User: The target is SdhE, a bacterial FAD assembly factor. What kind of site does it offer this nanobody?

Target sequence: MRADRAKVLWRCRRGIRELDSVLRPFAEDCYDELSPLEKTRLQTLLGCQDTQILDWVLGREIPDEEGLQSLVDSIIRYSQKSRLTGMV

Starting nanobody: EVQLVESGGGVVQPGGSLRLSCAASGFTFSKYIMYWYRQAAGIERELIARILPNGRAYYVDSVKGRFTISRDNSENTMYLQMNSLRAEDTGLYYCAKVARDRNGLVFYIWGQGTLVTVSS

Here is the predicted structure of the unmutated complex.
């Protein structure tokens, strides 16, 4: 496991059920396919406070930066993809 | 039970216009960001627009200037006005909101979709 990937996966463990349920599967499954810019955006997201990230992933607020907005959308979309596969 | 019902899709020529509606029920509509996604054949659903509770709207570049998302919180309805339609706008249009289950799993709830066909 690459060191940057391992750090990202460790930082995805927030101890909040809703955050862990969207962040960890996205990082495990998608991180290696992200561009360097998208990887940087994910690291920025993981540096934000849990309450802020929670508001974003629960659809209460959106980030000010357009790049983070796109990333949050992708994270939620990936969680939905996993749920639909498990439901069907 | 949360329900989202899209309507207003149809067949239109390039350059034409359509207005989509999403009727929402089973939740406090005014509290949530609402989303429009579309899905072309053979492609994953893609976000096209979202609208905050206060009416502030966000669009992907491919639809900026052509599409307008709006909401009427008193009627629990979201709209998508689509102008200057192009062939690449053809697809199934879904409204969505974020939800979570009792175990904390976060996911989108989707409507059934309404079909938009732009053909010359």
């Amino acid at each position: 496991m690459r060191a940057d990937r391992a750090k990202v996966l460790w930082r995805c463990r927030r101890g909040i059920r809703e955050l862990d349920s969207v962040l960890r599967p996205f990082a495990e499954d998608c991180y290696d396919e992200l561009s360097p810019l998208e990887k940087t955006r994910l690291q920025t997201l993981l540096g934000c406070q849990d309450t802020q990230i929670l508001d974003w992933v629960l659809g209460r607020e959106i980030p000010d930066e357009e790049g983070l907005q796109s990333l949050v959308d992708s994270i939620i979309r990936y969680s939905q993809k996993s749920r639909l596969t498990g439901m069907v | 039970e949360v329900q989202l019902v899209e309507s207003g899709g149809g067949v239109v020529q390039p350059g034409g216009s359509l207005r989509l509606s999403c009727a929402a029920s089973g939740f406090t509509f005014s509290k949530y960001i609402m989303y429009w996604y579309r899905q072309a054949a053979g492609i994953e659903r893609e976000l096209i627009a979202r609208i905050l509770p206060n009416g502030r709207a966000y669009y992907v570049d491919s639809v900026k200037g052509r599409f307008t998302i709006s909401r009427d919180n008193s009627e629990n309805t979201m709209y998508l006005q689509m102008n200057s339609l192009r062939a690449e706008d053809t697809g199934l249009y879904y409204c969505a909101k974020v939800a979570r289950d009792r175990n904390g799993l976060v996911f989108y709830i989707w409507g059934q979709g309404t079909l938009v066909t732009v053909s010359s």

Reply: The site spans several helices and an adjoining loop, mixing charged and hydrophobic side chains. All structures and effects on binding described here come from computer prediction, not from laboratory measurement. Residues are numbered sequentially along each chain, not by an antibody scheme.

User: In the nanobody's CDR3, Leu105 rests against target Arg83. What does Leu105→Trp do?

Reply: Predicted binding is reduced, and the nanobody cannot be placed reliably. The indole may be too bulky for this spot, so leucine stays.

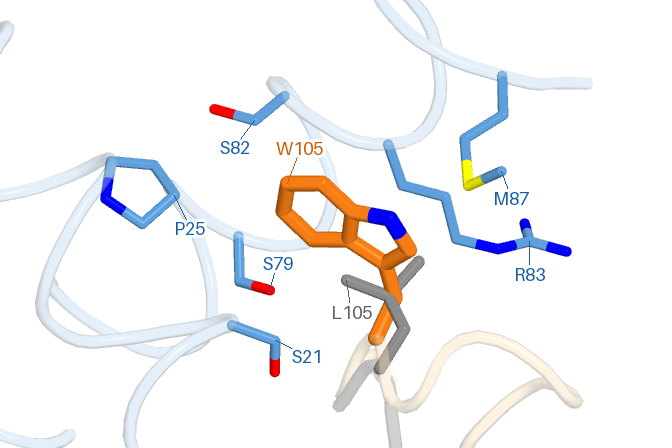
Leu105→Trp near target Ser21 and Arg83, with the old side chain gray, the new one orange and target residues blue. In every panel, a dashed line is a polar contact in that particular model; a bond that most other predictions lack is treated as absent in the text.

User: Arg100 in CDR3 forms a salt bridge with target Glu18 and lies near target Arg60. What about Arg100→Val?

Reply: Predicted binding is improved, making this the best design so far. Valine still touches Glu18, although binder Val106 stops doing so. Removing the repulsion from Arg60 probably outweighs the lost salt bridge.

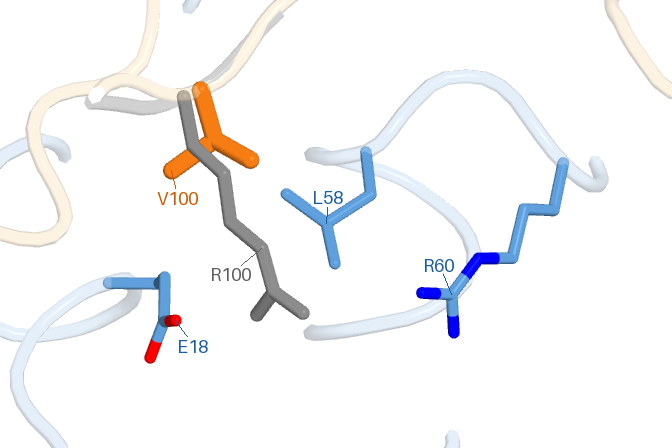
Arg100→Val beside target Glu18, Leu58 and Arg60.

User: In CDR3, Arg102 has a backbone hydrogen bond to target Arg17, while Val106 has one to target Ser79 and touches target Val22. What if Arg102→Phe and Val106→Tyr come together?

Reply: Predicted binding is greatly reduced, with no dependable model of the complex, and neither is kept. Tyrosine may crowd the surface around Val22, but the two effects cannot be separated.

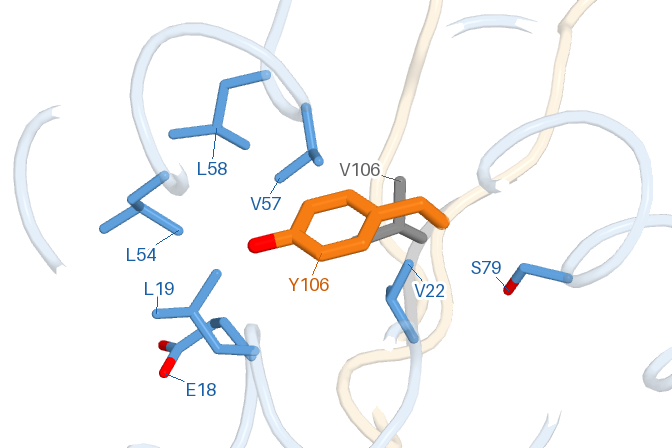
Val106→Tyr among target Val22, Leu58 and Ser79.

User: Leu52 in CDR2 contacts target Ile62. How does Leu52→Ala fare?

Reply: It improves predicted binding and is carried forward. Alanine still reaches Ile62, which now meets binder Arg50 instead of binder Tyr58, and binder Arg56 gains a salt bridge to target Asp64. A smaller side chain may let CDR2 settle more snugly against the target loop.

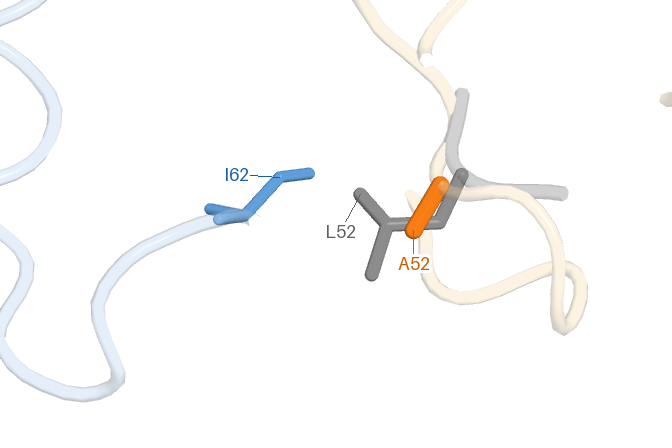
Leu52→Ala next to target Ile62.

User: In CDR3, Val98 sits against target Leu58, Gly59 and Ile76, and Asp101 pairs with target Arg83. What follows from Val98→Leu with Asp101→Glu?

Reply: Predicted binding is sharply reduced, so both are dropped. No trustworthy pose emerges. Each substitution preserves chemistry but adds length, which a close fit may not accommodate.

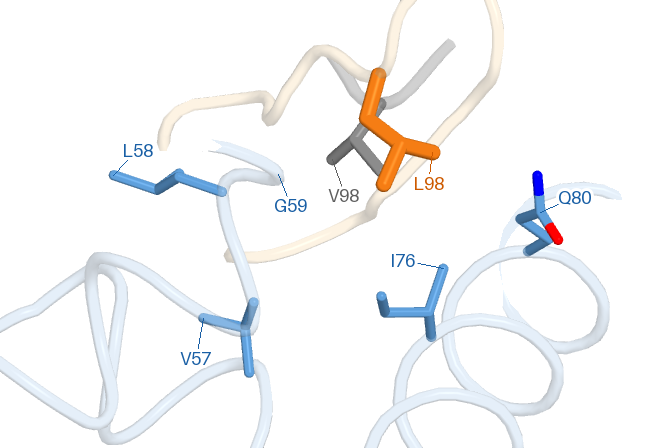
Val98→Leu among target Leu58, Gly59 and Ile76.

User: In CDR1, Lys31 grazes target Gly59 and Arg60. Binder Ile33 lies along the target loop from Gly59 to Ile62, its backbone hydrogen-bonded to that of Gly59. What about Lys31→Glu plus Ile33→His?

Reply: The pair greatly reduces predicted binding and is set aside. The docking becomes uncertain. Polar histidine may be a poor replacement for closely packed isoleucine, though Glu31 could also contribute.

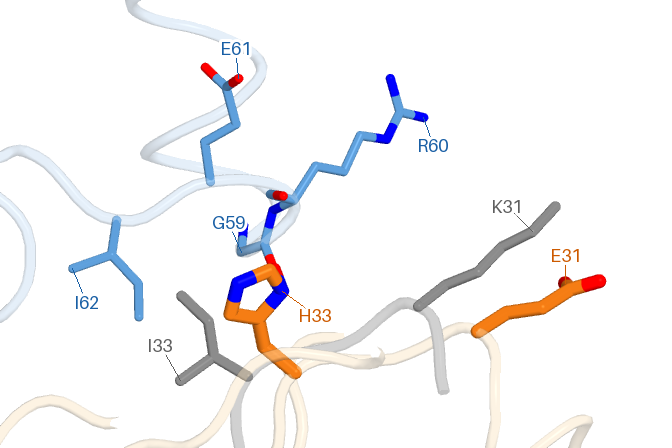
Lys31→Glu and Ile33→His along target Gly59, Arg60, Glu61 and Ile62.

User: Gly104 in CDR3 makes a backbone hydrogen bond to target Ser21. What happens with Gly104→Phe?

Reply: Predicted binding is essentially unchanged, and glycine stays. The hydrogen bond persists and the ring lies on target Arg17 and Glu18, but covering these charged residues apparently adds little.

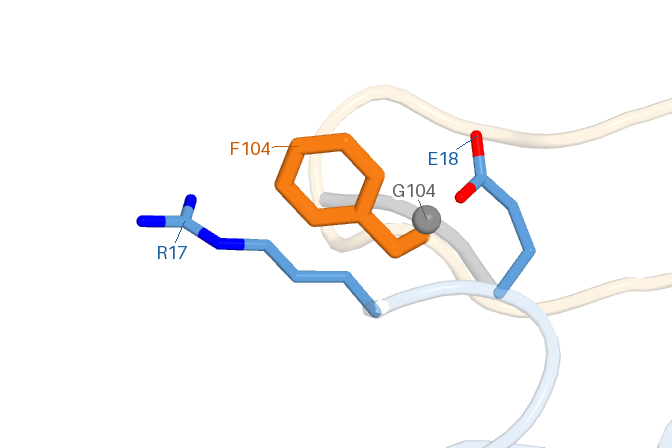
Gly104→Phe beside target Arg17 and Glu18.

User: Ile51 in CDR2 only brushes target Ile62. And Ile51→Val?

Reply: This leaves predicted binding about the same and is not kept. Valine has no consistent target contact, while binder Tyr58 regains Ile62. The position seems peripheral to the interface.

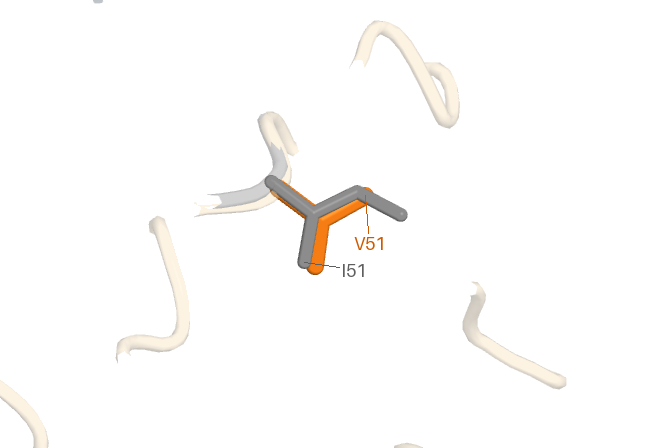
Ile51→Val, with no target residue close enough to draw.

User: What does Ile33→Trp do, where isoleucine lines the target loop from Gly59 to Ile62?

Reply: Predicted binding is greatly reduced, and isoleucine remains. The complex has no reliable arrangement. With the two backbones close enough to hydrogen-bond, there is probably no room for an indole.

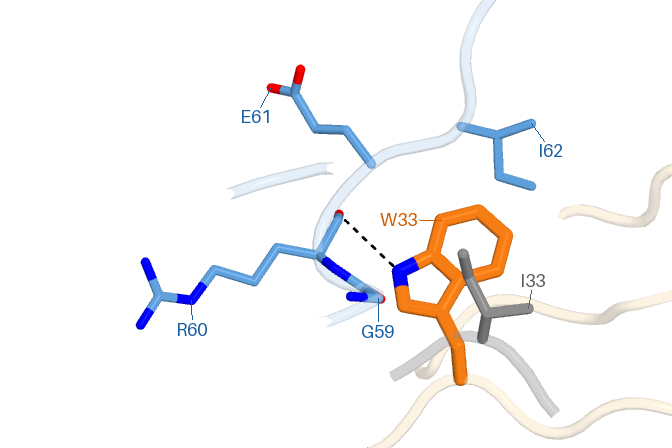
Ile33→Trp against target Gly59, Arg60, Glu61 and Ile62.

User: Binder Lys31 skims target Gly59 and Arg60, and binder Val98 contacts target Leu58, Gly59 and Ile76. How do Lys31→Trp and Val98→Ser do together?

Reply: They strongly reduce predicted binding, and neither is retained. Trp31 stays marginal, while Ser98 hydrogen-bonds to the target backbone at Val57, Leu58 and Gly59. Among other shifts, binder Arg50 loses its salt bridge to target Asp73, and binder Phe107 leaves target Arg83. Polar bonds may not make up for valine's hydrophobic packing, though the serine is not tested alone.

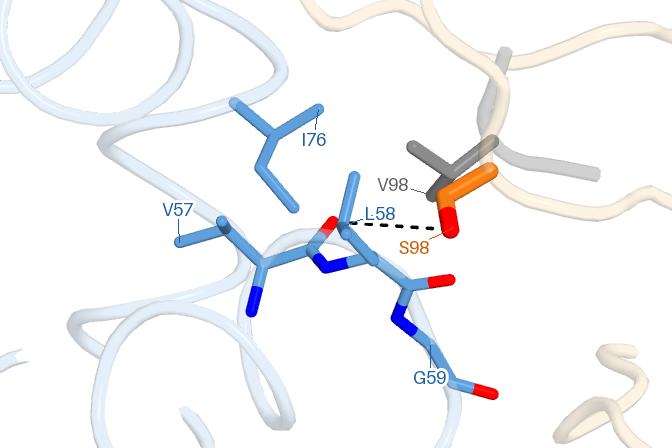
Val98→Ser among target Val57, Leu58, Gly59 and Ile76.

User: Tyr32 in CDR1 lightly touches target Leu58, Gly59 and Arg60, and binder Asp101 pairs with target Arg83. What about Tyr32→Val with Asp101→Glu?

Reply: Predicted binding is reduced, so the best design so far stands. Glu101 keeps the salt bridge, and Val32 just grazes Gly59. Despite new contacts elsewhere, binder Arg50 loses its bridge to target Asp73, and binder Val98 leaves target Ile76. The interface seems to shift, and either substitution could be responsible.

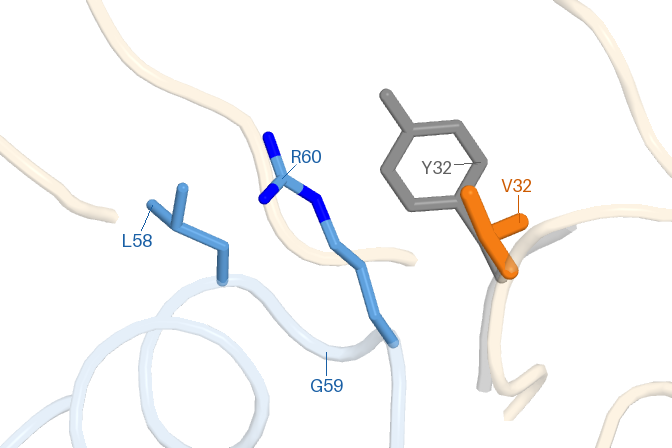
Tyr32→Val near target Leu58, Gly59 and Arg60.

User: Binder Val100 now makes only faint contact with target Glu18 and Leu58. What does Val100→Phe give?

Reply: Reduced predicted binding, so valine stays. The ring presses on Leu58, but binder Asp101 loses its salt bridge to target Arg83. Extra bulk may push the neighbouring part of CDR3 out of position.

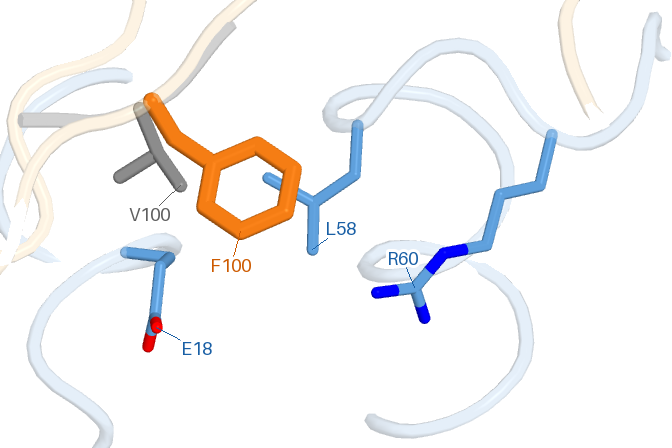
Val100→Phe beside target Glu18, Leu58 and Arg60.

User: Arg50 in CDR2 touches target Ile62, hydrogen-bonds to target Gln69 and pairs with target Asp73. How does Arg50→His fare?

Reply: Predicted binding is greatly reduced, and arginine is retained. Histidine holds only the Ile62 contact, and binder Glu44 loses its salt bridge to target Lys81. Binder Tyr37 and Tyr108 now hydrogen-bond to Asp73, but apparently cannot replace arginine's reach and charge.

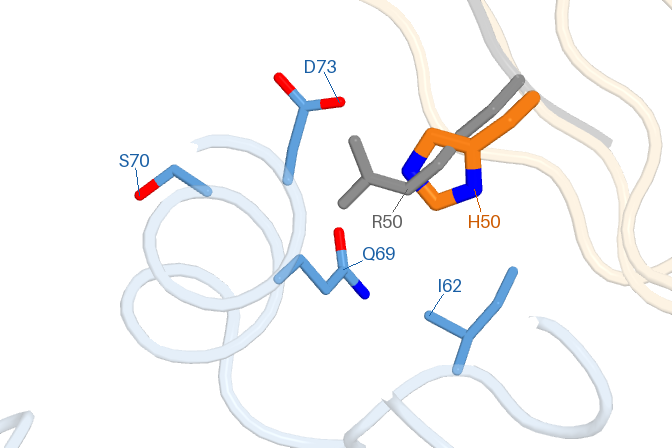
Arg50→His near target Ile62, Gln69 and Asp73.

User: Phe107 in CDR3 leans on target Arg83. What happens with Phe107→Tyr?

Reply: Predicted binding is about unchanged, and phenylalanine stays. Tyrosine contacts target Gln80 and Arg83, suggesting that the ring does the work and the hydroxyl adds little.

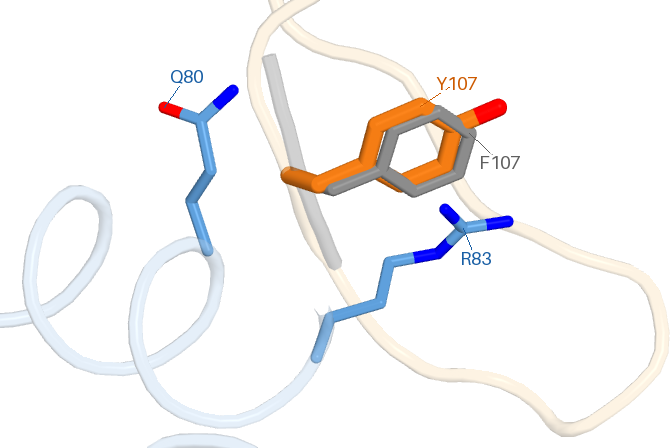
Phe107→Tyr against target Gln80 and Arg83.

User: In the best design so far, Leu105 only brushes target Ser21 and Arg83. What about Leu105→His?

Reply: Predicted binding is improved, and histidine is carried forward. It packs against Arg83. A compact, polar ring may suit that arginine better than either leucine or the much larger tryptophan.

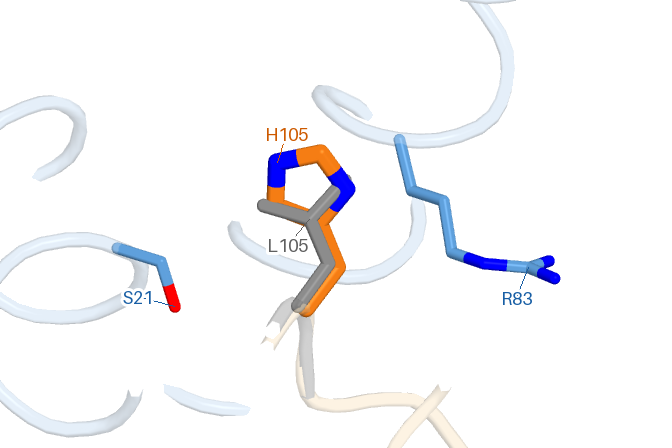
Leu105→His near target Ser21 and Arg83.

User: Binder Tyr32 sits at the fringe of target Leu58, Gly59 and Arg60. What does Tyr32→Arg do?

Reply: It greatly reduces predicted binding and is discarded. No convincing pose is found. A positive charge near Arg60 may be unfavorable, or the tyrosine may help shape CDR1.

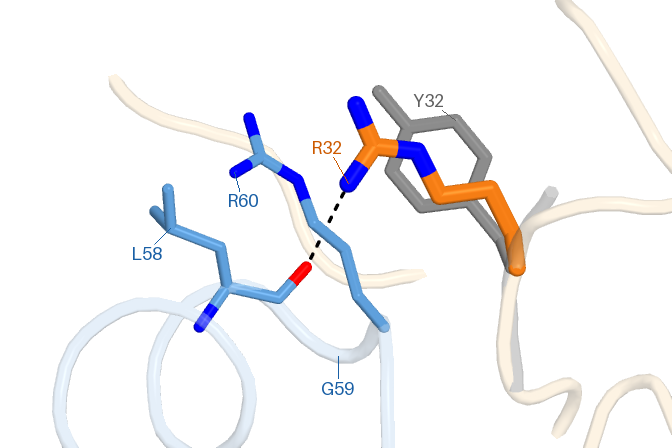
Tyr32→Arg near target Leu58, Gly59 and Arg60.

User: And Gly104→Tyr, where glycine's backbone hydrogen-bonds to target Ser21?

Reply: Predicted binding is effectively unchanged, so glycine remains. Tyrosine keeps that bond, lies on target Arg17 and Glu18 and hydrogen-bonds to Arg17, while binder Glu44 loses its bridge to target Lys81. As with phenylalanine, extra contact here seems to bring no net gain.

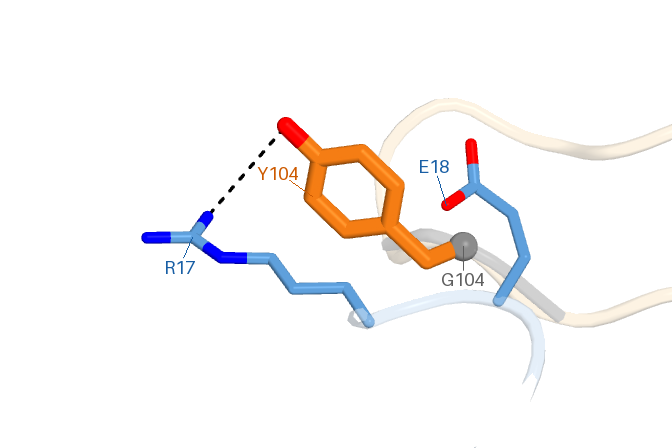
Gly104→Tyr beside target Arg17 and Glu18.

User: Binder Ile33 follows the target loop from Gly59 to Ile62, and Tyr58 in CDR2 just reaches target Gln69. What comes of Ile33→Val with Tyr58→Ser?

Reply: Together they improve predicted binding, and both are kept. Val33 preserves the loop contacts and backbone bond, and Ser58 hydrogen-bonds to Gln69. Binder Leu47 now touches target Asp73 and binder Arg56 touches target Ile62, although binder Asp61 nears the like-charged target Glu66. Smaller side chains may allow a closer approach, but neither can be credited alone.

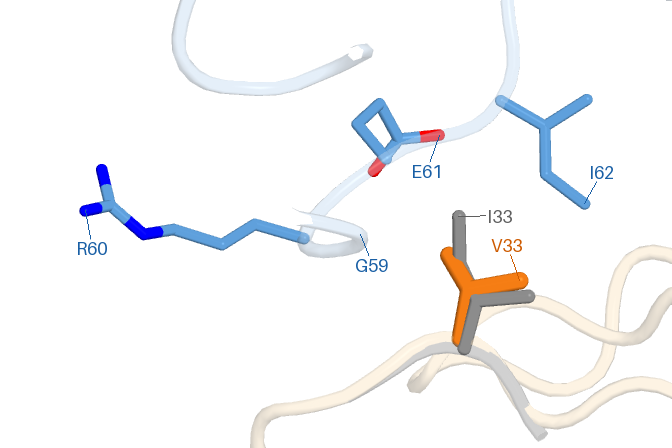
Ile33→Val along target Gly59, Arg60, Glu61 and Ile62.

User: Asn103 in CDR3 has only a glancing contact with target Arg17. What about Asn103→Val?

Reply: There is no appreciable change in predicted binding, and asparagine stays. Valine meets Arg17 just as lightly, so this side chain probably matters little.

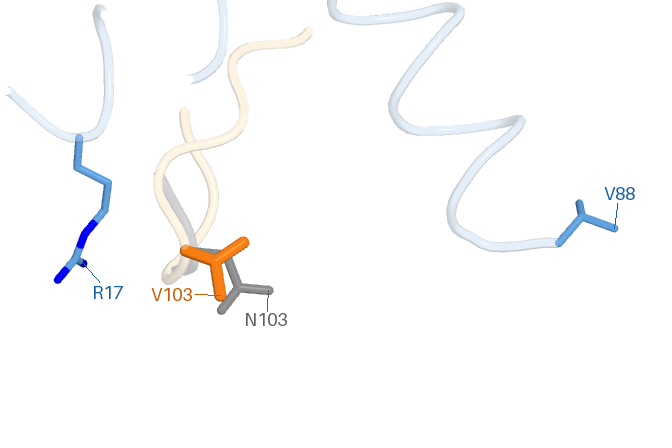
Asn103→Val near target Arg17 and Val88.

User: Which design is best overall?

Reply: The one carrying Ile33→Val, Leu52→Ala, Tyr58→Ser, Arg100→Val and Leu105→His. Its predicted binding is greatly improved over the start, and its interface is modelled with confidence.

Final sequence: EVQLVESGGGVVQPGGSLRLSCAASGFTFSKYVMYWYRQAAGIERELIARIAPNGRASYVDSVKGRFTISRDNSENTMYLQMNSLRAEDTGLYYCAKVAVDRNGHVFYIWGQGTLVTVSS

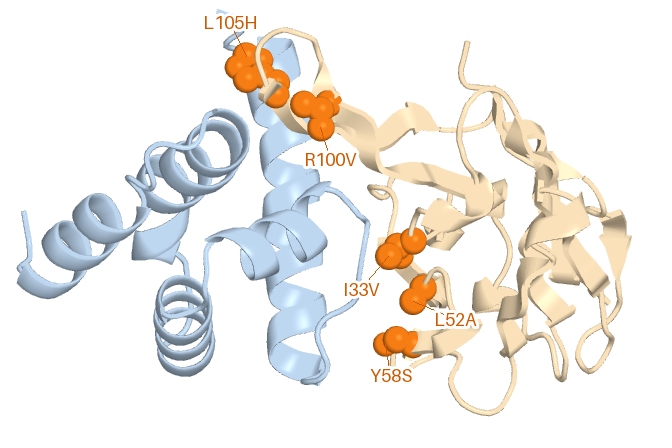
The whole final complex, with the target pale blue, the binder pale orange and side chains that differ from the start as orange spheres.

User: What does this target want from a binder?

Reply: The predictions favor compact hydrophobic side chains against the target stretch from Leu58 to Ile62: valine or isoleucine at binder position 33, alanine at 52 and valine at 98. Charged and polar partners surround them, with binder Arg50 reaching target Gln69 and Asp73, binder Arg56 pairing with target Asp64, and binder Asp101 with target Arg83.

Along the target helix from Ile76 to Arg83, they favor rings: a small polar one at binder position 105, phenylalanine or tyrosine at 107, and the untested Tyr37, Tyr108 and Trp110. CDR3 also makes backbone hydrogen bonds to target Arg17, Ser21, Ser79 and Gln80, while the side chains tried at binder positions 103 and 104 make little difference.

The predictions argue against large aromatics at binder positions 33, 100 and 105, positive charge near target Arg60, and giving up binder Arg50. Changing binder Val98 or Val106 also looks risky, though that evidence comes only from paired substitutions.